Mutating an antibody against a Psychrosphaera methyltransferase

Our target was a class I SAM-dependent methyltransferase from Psychrosphaera, possibly a single domain of it. The site combined its acidic, aromatic N-terminal region with nearby loops and strands.

Target sequence: MSDSWDDYADGWDDNKDVQKYAQLAFNSLIQKVNCKGLNVLDFGCGTGLLTEKLSTVCNQIVAIDPSVKMAEILSQKHLTNVKVVADYLTPESIQQHVELQQSFDLIVASSVCSFLPNYPKSLSLLTSLLAPNGHWVQWDWAAKNEGDFGLTKQSIEQALIISGLNKRALDVNFSMKAKEEVMDVYIAHGIKPA

Starting antibody Fv, numbered sequentially along each chain: VH: QVQLVESGGGLVKPGGSLRLSCVSSGFISRRDSMSWVRQAPGGGLEWVANIELALDEKYYVDSVKGRFTSSRDNTKNSLFLQLNSLRAEDTGIYYCTRYGGSKNNWGQGTLVTVSS VL: DVVLTQSPLSLPVILGQPASISCRSSQSLSIPFFKDYLNWFQQRPGQSPRRLIYKTDNRASGVPERFSGSGSGTDFTLEISRVEAEDVGIYYCMQTFRYPYTFGQGTKVEIK

The two are predicted to dock like this:
Amino acid sequence: MSDSWDDYADGWDDNKDVQKYAQLAFNSLIQKVNCKGLNVLDFGCGTGLLTEKLSTVCNQIVAIDPSVKMAEILSQKHLTNVKVVADYLTPESIQQHVELQQSFDLIVASSVCSFLPNYPKSLSLLTSLLAPNGHWVQWDWAAKNEGDFGLTKQSIEQALIISGLNKRALDVNFSMKAKEEVMDVYIAHGIKPA
Amino acid sequence: QVQLVESGGGLVKPGGSLRLSCVSSGFISRRDSMSWVRQAPGGGLEWVANIELALDEKYYVDSVKGRFTSSRDNTKNSLFLQLNSLRAEDTGIYYCTRYGGSKNNWGQGTLVTVSS
Amino acid sequence: DVVLTQSPLSLPVILGQPASISCRSSQSLSIPFFKDYLNWFQQRPGQSPRRLIYKTDNRASGVPERFSGSGSGTDFTLEISRVEAEDVGIYYCMQTFRYPYTFGQGTKVEIK
């Protein structure tokens, strides 16, 4: 998909549905992972609605998003344990940003992976940034059929396998009204081997 | 303002090859994508290929997969489309276009004619 | 692949009158929380295409206010509120929702 997230930055935080999504994602995360003391990468953080919630329970957070305007909005929230990177995640950008030159205990991606041009390739790169026994957690709209927006369970399972992550869970996490229909959101939880 | 100029079109026999170039006169963000779009004589527009610049991801319409290859040269601010194993149905004007959110630019096109 | 079907394919118009072009998608172009990824292009005789509308209803820079877009999901419309002589040409809808990107067949607009 060709899109500029900058166009959505203004007013994003005021959208009640986006707020609800972030709260539901956070609630399910803290039930699956003890976040206290963890160093976290928030991949595709946007304006940081999930980042804000993580900042209250995690040690340090690196939040990355290619949208300069969304990253700026997050930076202006002045969260003391959050470092913001306005870039794509690539081998090159990892070398350019010291914040990315570490192993993370937890990587989260809230409604991001269905927008990636090559989801398995991106997940493999993200997995290289996980510490051994580190946690990967993603939330994505459930595609009912190939061709619908979102991700299928099969595509998520294949990406976890390609990336070398052990699947801990893959389930419908919650449902929300989106446009004119009720849509399911998958949660996928993977663990990097020791 | 960005201007795109295509070149490299011409007359070629079926099975032949051509290399199309697209040169940009200004800055193209890594956050943008570049596409090739073609138009058969008297016909509509057909998207042919795309490259996502930041991620170096390339996409092609099925009818050209394995025959056409997109590439770029950042030192010359240039995008290329290698056309191999050309067929009569590949005949048309080939446009280079840039898509970057609210920004969209098109070149003037370069004519490819595949005829025996 | 996403198929876009335009209607009508030929549209004779009267100067100063409104005109409307429909575009129907074989799949929904909607993404939760975002505008639909449907664009409109104009190609005047002998010229390269230029974008009129992006993301359903956003007018591109330099495009006259008489052009507007609307719709959602699978049904989209381009409207010209008062047709001018310079509006002659072929109009295409295009989706950038999913690869391969696809165009409609085009609507030829000409003055009666």
């Amino acid at each position: 998909m060709s899109d500029s997230w900058d166009d959505y930055a203004d007013g994003w935080d005021d959208n009640k549905d986006v707020q609800k999504y972030a709260q539901l994602a956070f609630n399910s995360l803290i039930q699956k992972v003890n976040c206290k003391g963890l160093n976290v990468l928030d991949f595709g953080c946007g304006t940081g609605l999930l980042t804000e919630k993580l900042s209250t329970v995690c040690n340090q957070i690196v939040a990355i998003d290619p949208s300069v305007k969304m990253a700026e909005i997050l930076s202006q929230k002045h969260l003391t344990n959050v470092k913001v990177v306005a870039d794509y995640l690539t081998p090159e950008s990892i070398q350019q940003h010291v914040e990315l030159q570490q192993s993370f205990d937890l990587i989260v991606a809230s409604s991001v992976c269905s927008f990636l041009p090559n989801y398995p390739k991106s997940l493999s790169l993200l997995t290289s940034l996980l510490a051994p026994n580190g946690h990967w957690v993603q939330w994505d709209w459930a595609a009912k059929n190939e061709g619908d927006f979102g991700l299928t369970k099969q595509s998520i399972e294949q990406a976890l396998i390609i990336s070398g992550l052990n699947k801990r869970a893959l389930d419908v996490n919650f449902s929300m009204k989106a446009k004119e229909e009720v849509m399911d959101v998958y949660i996928a939880h993977g663990i990097k081997p020791a | 303002q960005v201007q795109l100029v295509e070149s490299g079109g011409g007359l070629v026999k079926p099975g032949g090859s051509l290399r199309l170039s697209c040169v940009s006169s200004g800055f193209i963000s890594r956050r943008d994508s570049m596409s090739w779009v073609r138009q058969a004589p008297g016909g509509g527009l057909e998207w042919v290929a795309n490259i996502e610049l930041a991620l170096d991801e390339k996409y092609y319409v099925d009818s050209v997969k394995g025959r056409f290859t997109s590439s770029r040269d950042n030192t010359k601010n240039s995008l290329f489309l290698q056309l191999n194993s050309l067929r009569a149905e590949d005949t048309g004007i080939y446009y280079c276009t840039r898509y970057g959110g609210s920004k969209n630019n098109w070149g003037q096109g370069t004519l490819v004619t595949v005829s025996s | 692949d996403v198929v876009l079907t335009q209607s009508p394919l030929s549209l004779p118009v009267i100067l100063g009158q409104p005109a409307s072009i429909s575009c129907r998608s074989s799949q929904s172009l909607s993404i939760p929380f975002f505008k639909d990824y449907l664009n409109w292009f104009q190609q005047r005789p002998g010229q390269s295409p230029r974008r009129l509308i992006y993301k359903t209803d956003n007018r591109a820079s330099g495009v006259p206010e008489r052009f507007s877009g609307s719709g959602s999901g699978t049904d989209f419309t381009l409207e010209i509120s008062r047709v001018e002589a310079e509006d002659v040409g072929i109009y295409y809808c295009m989706q950038t929702f999913r690869y391969p990107y696809t165009f409609g067949q085009g609507t030829k607009v000409e003055i009666k």

Every structure and every effect on binding here was a computational prediction, and none was measured. Each mutant was built on the current lead, initially the starting antibody, and compared with it.

We began with heavy-chain p.Arg31Lys and p.Ser33Asn, a mutant predicted to bind less favorably than the current lead. In CDR-H1, Arg31 had hydrogen-bonded to the target backbone at Pro66 and Ala86. Lysine kept only the Pro66 bond, perhaps because it lacks arginine's broad head group. Asn33 settled against target Ser2, but light-chain Tyr37 and Lys55 lost their packing and salt bridge, respectively, with target Asp3.

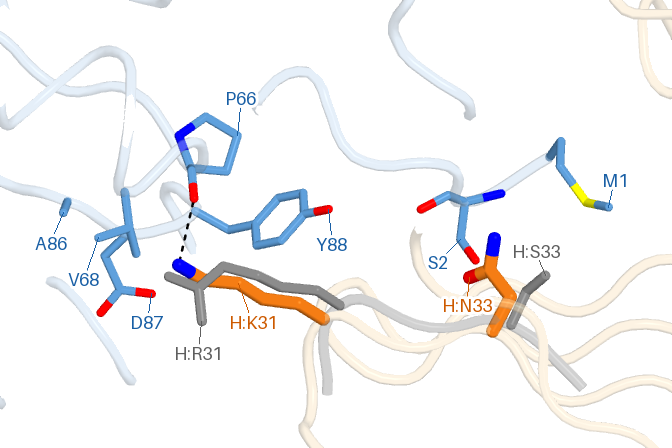
Heavy-chain p.Arg31Lys and p.Ser33Asn near target Ser2, Pro66, Ala86 and Tyr88, with old side chains gray, new ones orange and target residues blue. Dashes in these pictures mark polar contacts in a single prediction; the description keeps to bonds found in a majority of the models.

Light-chain p.Gln27Leu and p.Phe97Met yielded predicted binding about equal to the current lead's. Position 27 only grazed the target either way. In CDR-L3, methionine gave up Phe97's packing against target Phe149, suggesting that this contact was dispensable. We kept neither mutation.

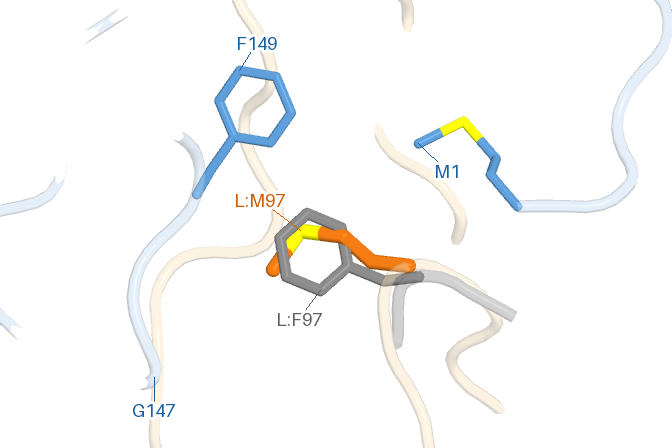
Light-chain p.Phe97Met with target Met1, Gly147 and Phe149.

For heavy-chain p.Ser33Thr and p.Gly101Leu with light-chain p.Tyr101Ser, predicted affinity declined. Neither heavy-chain replacement made a firm contact. The short light-chain serine lost tyrosine's hydrogen bond to the backbone of target Ser2, and new packing between heavy-chain Glu52 and target Pro117 apparently did not compensate.

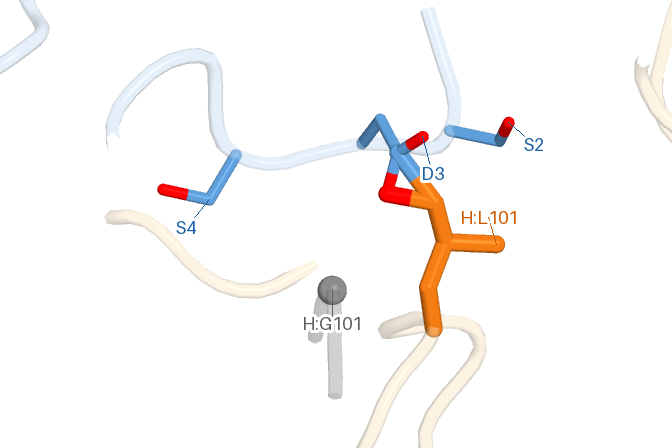
Heavy-chain p.Gly101Leu with target Ser2, Asp3 and Ser4.

The mutant carrying heavy-chain p.Glu52Asn and p.Leu55His was predicted to bind far less favorably, and could not be placed reliably. In CDR-H2, Glu52 had only brushed target Met1, while Leu55 lay against target Tyr88 and Pro117. A rigid histidine ring may have fitted poorly there, though either mutation could have been responsible.

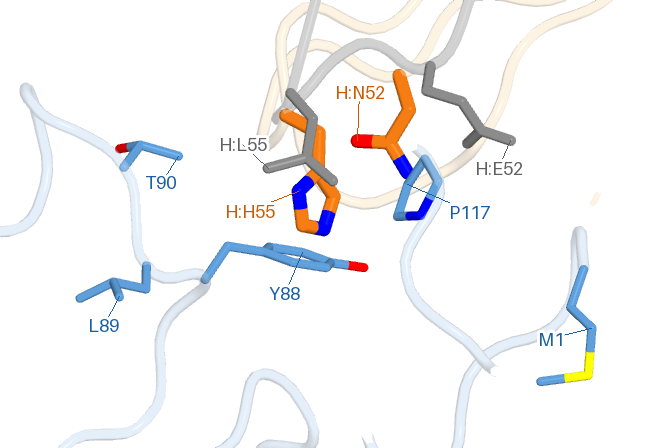
Heavy-chain p.Glu52Asn and p.Leu55His with target Met1, Tyr88 and Pro117.

Heavy-chain p.Ala54Lys and p.Glu57Arg, together with light-chain p.Tyr101Asp, gave a much looser predicted binder with no dependable pose. Ala54 had rested on target Tyr88, and Glu57 had formed a salt bridge with target Lys121. Arginine would put like charges together there, while the light-chain aspartate would approach an already acidic N-terminus.

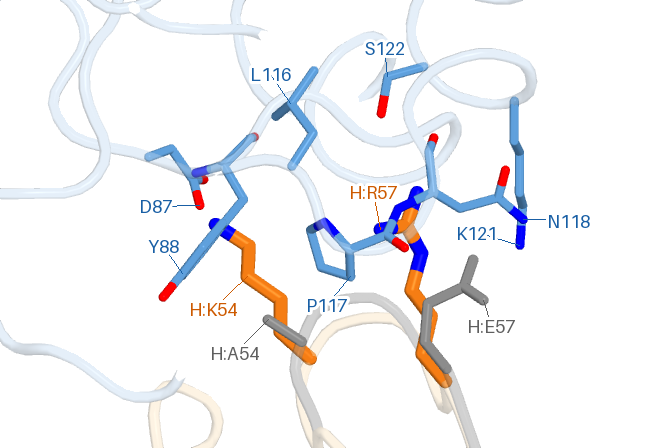
Heavy-chain p.Ala54Lys and p.Glu57Arg, overlaid on the earlier design's pose, near target Tyr88, Pro117 and Lys121.

With light-chain p.Phe33Met and p.Lys35Ile, computed affinity fell steeply, and the binding mode became uncertain. In CDR-L1, Phe33 had nestled among target Trp12, Asp17, Val18, Tyr21 and Trp141, an aromatic-rich pocket that flexible methionine might fill poorly. Lys35 had hydrogen-bonded to target Tyr8 through its backbone, so its side chain's role was less clear.

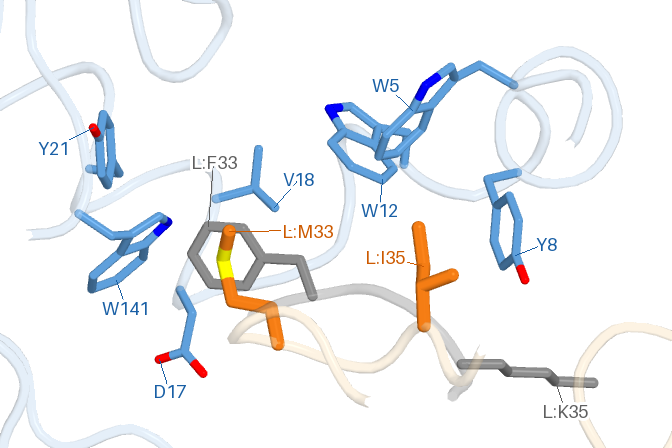
Light-chain p.Phe33Met and p.Lys35Ile with target Tyr8, Trp12, Tyr21 and Trp141.

Simulations predicted that heavy-chain p.Gly101Ser with light-chain p.Ile31Leu would bind far less favorably. The serine, in CDR-H3, gained a hydrogen bond to target Asp7. Leucine kept isoleucine's contact with target Phe149 and added a backbone bond to Lys179, but lost Met1 and Phe115. Light-chain Lys55 also lost its salt bridge to target Asp3. These trades did not fully explain so large a drop.

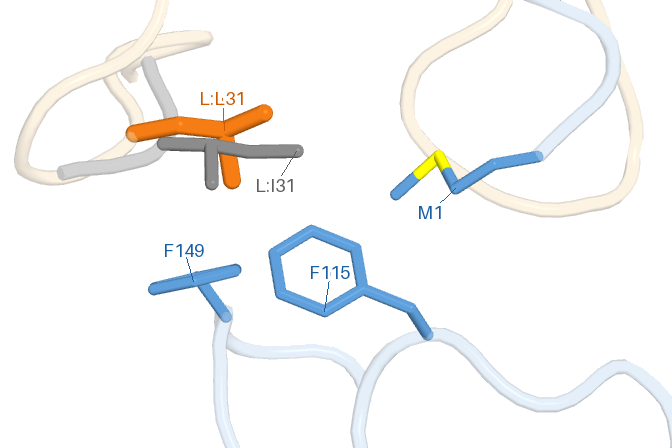
Light-chain p.Ile31Leu with target Met1, Phe115 and Phe149.

Heavy-chain p.Gly101Tyr and light-chain p.Phe33Arg produced a much weaker predicted binder that found no convincing position. Arginine would bring a charge into the largely hydrophobic pocket that had held Phe33. Tyrosine also added considerable bulk where glycine had just skimmed target Ser4.

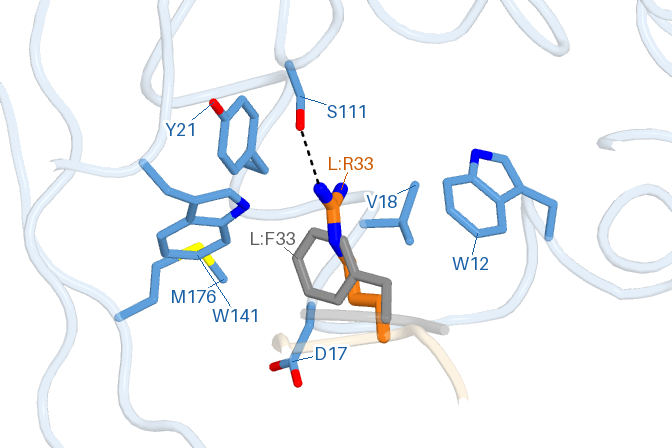
Light-chain p.Phe33Arg with target Trp12, Val18, Tyr21 and Trp141.

For light-chain p.Asp36Trp and p.Arg98Gln, the affinity prediction was sharply down, without a trustworthy complex. Asp36 had paired with target Lys179, and Arg98 had hydrogen-bonded to the target backbone at Gly147 and Asp148. Tryptophan could not form that salt bridge, and the shorter glutamine may not have reached the loop.

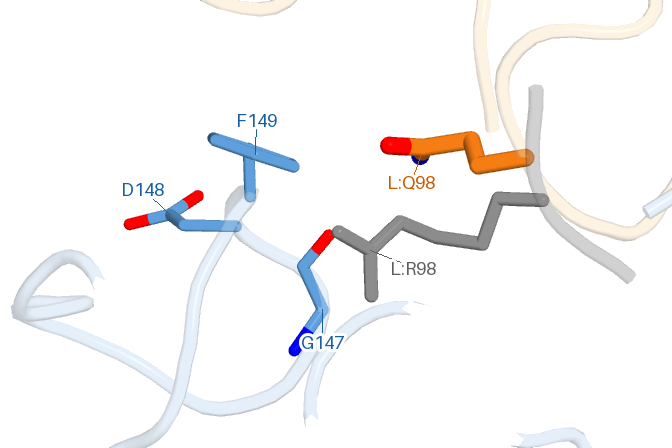
Light-chain p.Arg98Gln with target Gly147, Asp148 and Phe149.

The light-chain p.Phe34Val and p.Lys55Arg mutant was predicted to bind more favorably, and became the current lead. Valine lost phenylalanine's contact with target Phe115 but kept Trp5, Tyr8, Trp12 and the backbone bond to Lys179, while neighboring light-chain Phe33 gained target Met176. In CDR-L2, arginine preserved the salt bridges to target Asp3 and Asp7 and exchanged a hydrogen bond to Ser4 for one to Tyr8. The smaller valine may have let its loop sit better, but the two effects were not separated.

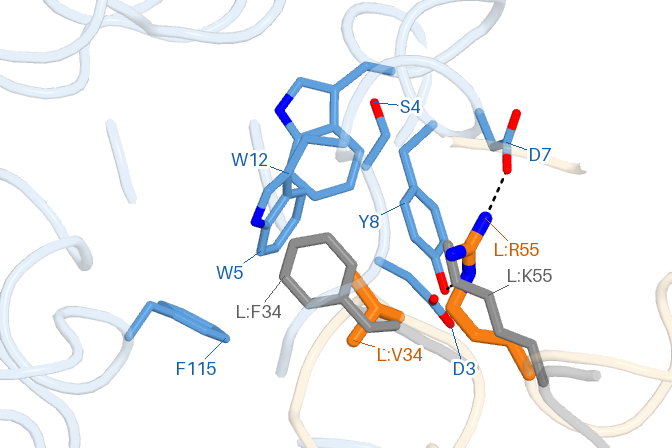
Light-chain p.Phe34Val and p.Lys55Arg with target Asp3, Trp5, Asp7, Tyr8, Trp12 and Phe115.

Light-chain p.Ser30Gly and p.Arg55Gly loosened predicted binding greatly, leaving no credible pose. Ser30 had been at the margin, near target Phe149 and Lys179. Removing Arg55, which had bridged target Asp3 and Asp7, seemed the likelier cause, although glycines can also make loops floppy.

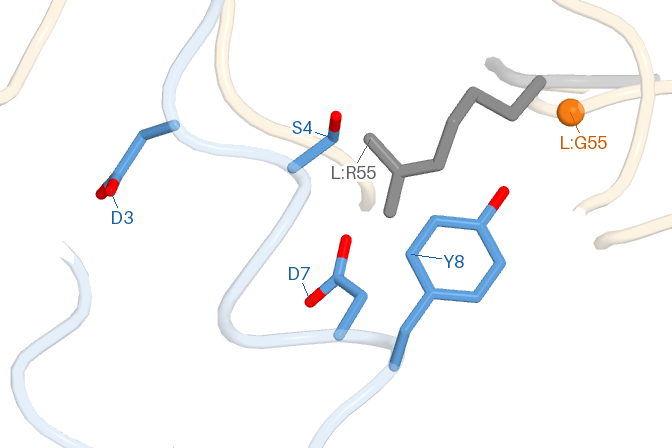
Light-chain p.Arg55Gly with target Asp3, Ser4, Asp7 and Tyr8.

With light-chain p.Phe33Ile and p.Arg55Tyr, expected affinity dropped far below the current lead's, and the docking was unreliable. Isoleucine remained hydrophobic but offered no flat ring to the pocket around target Trp12 and Tyr21. Tyrosine had no positive charge for the target's aspartates.

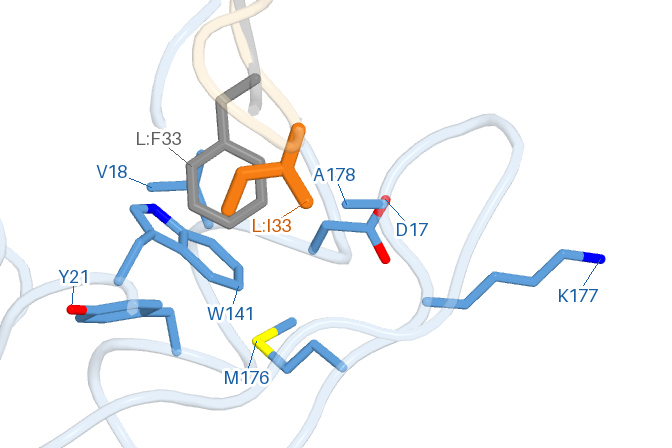
Light-chain p.Phe33Ile with target Val18, Tyr21, Trp141 and Met176.

Light-chain p.Phe33Asn, p.Tyr54Arg and p.Tyr101Asp together were computed to bind far less favorably, with an unresolved orientation. Both tyrosines had been peripheral in the current lead, framework Tyr54 near target Asp7 and Tyr101 near target Met1 and Ser2. Small, polar asparagine probably left the Phe33 pocket underfilled.

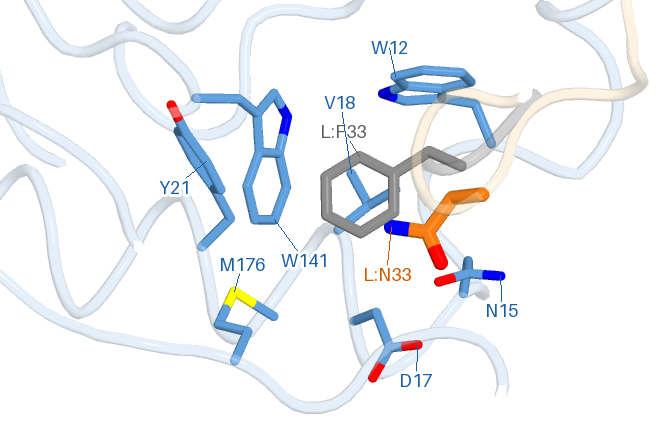
Light-chain p.Phe33Asn with target Trp12, Val18, Tyr21 and Trp141.

Heavy-chain p.Arg30Tyr and p.Tyr59Asn yielded a tighter predicted binder, and both were carried forward. Tyr30 replaced arginine's salt bridge to target Asp87 with a hydrogen bond and added packing against target Tyr88. Asn59 gave up tyrosine's hydrogen bond and packing at target Pro117. The new aromatic contact plausibly outweighed that loss, though it was never tested alone.

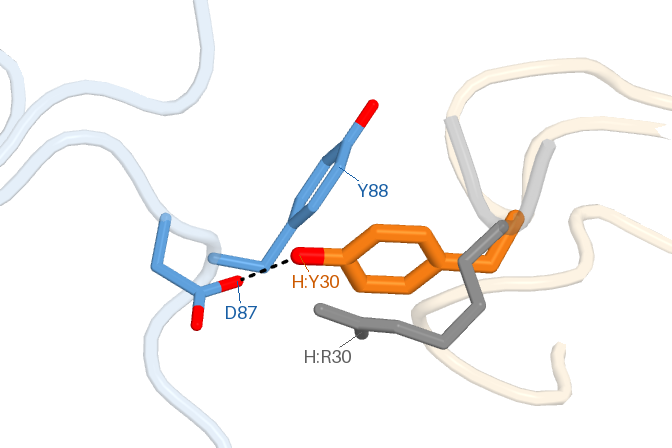
Heavy-chain p.Arg30Tyr with target Asp87 and Tyr88.

For heavy-chain p.Leu55Glu with light-chain p.Tyr37Leu and p.Arg55Lys, predicted affinity improved, making this the current lead. Glutamate kept leucine's packing on target Tyr88 and Pro117, presumably through its flexible carbon stem, and nearby heavy-chain Glu57 gained a hydrogen bond to target Asn118. Leu37 retained target Asp3 and added Met1. The restored lysine bridged target Asp7 and regained the Ser4 backbone bond, giving up the Asp3 salt bridge and the Tyr8 contacts. No single mutation could be credited.

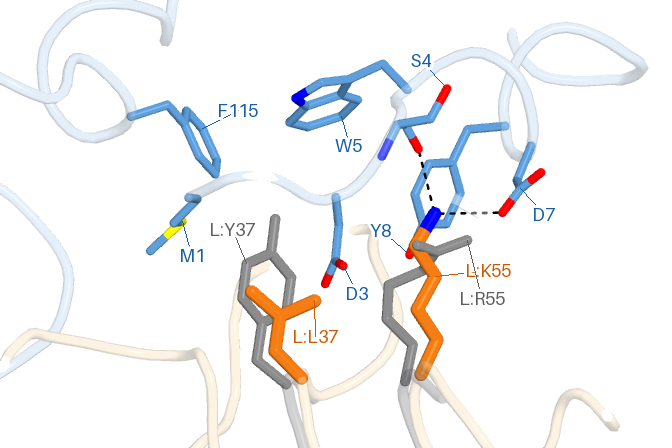
Light-chain p.Tyr37Leu and p.Arg55Lys with target Met1, Asp3, Ser4, Asp7 and Tyr8.

The light-chain p.Pro32Phe and p.Lys35Gln mutant was predicted to bind far less favorably. Phenylalanine kept proline's contacts with target Trp141 and Ala178 but left Phe149 and Met183 for Asp17, Met176 and Lys177. Gln35 kept the backbone bond to target Tyr8 and added packing there, and light-chain Arg98 gained packing too. However, light-chain Ile31 and Val34 both lost their backbone bonds to target Lys179, and Val34 left target Trp12. Proline had probably held the loop in shape.

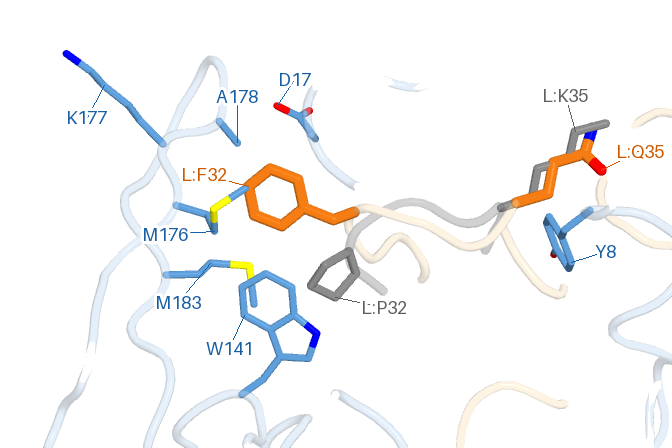
Light-chain p.Pro32Phe and p.Lys35Gln with target Tyr8, Asp17, Trp141, Met176, Ala178 and Met183.

The best design overall therefore carried heavy-chain p.Arg30Tyr, p.Leu55Glu and p.Tyr59Asn with light-chain p.Phe34Val and p.Tyr37Leu, light-chain position 55 having returned to lysine. It was predicted to bind far better than the starting antibody, with a confidently modelled interface.

Final sequence: VH: QVQLVESGGGLVKPGGSLRLSCVSSGFISYRDSMSWVRQAPGGGLEWVANIELAEDEKNYVDSVKGRFTSSRDNTKNSLFLQLNSLRAEDTGIYYCTRYGGSKNNWGQGTLVTVSS VL: DVVLTQSPLSLPVILGQPASISCRSSQSLSIPFVKDLLNWFQQRPGQSPRRLIYKTDNRASGVPERFSGSGSGTDFTLEISRVEAEDVGIYYCMQTFRYPYTFGQGTKVEIK

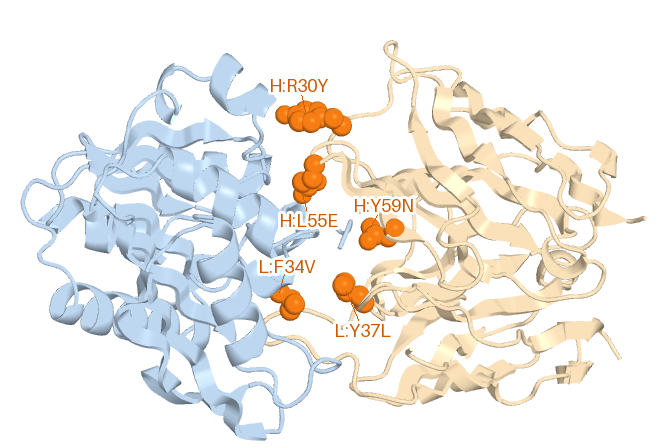
The final complex, with the target pale blue, the antibody pale orange and side chains that differ from the start as orange spheres.

So what did this target want? Since mutations always came in groups, each preference was an inference. On the light chain, the predictions favored a precisely shaped hydrophobic CDR-L1: Ile31 against target Phe115 and Phe149, Pro32 against Trp141, an aromatic Phe33 between Trp12 and Tyr21, and a compact Val34 against Trp5 and Tyr8. They also favored Leu37 by target Met1, Asp36 opposite Lys179, Arg98 at the Gly147 loop, and lysine or arginine at position 55 facing Asp3 and Asp7.

On the heavy chain, they favored Tyr30, Arg31, a small Ala54 and Glu55 or Leu55 around target Tyr88, with an acidic Glu57 opposite target Lys121. The predictions argued against replacing light-chain Phe33 or Pro32, removing the charge at light-chain 55, reversing it at heavy-chain 57, or enlarging heavy-chain Gly101.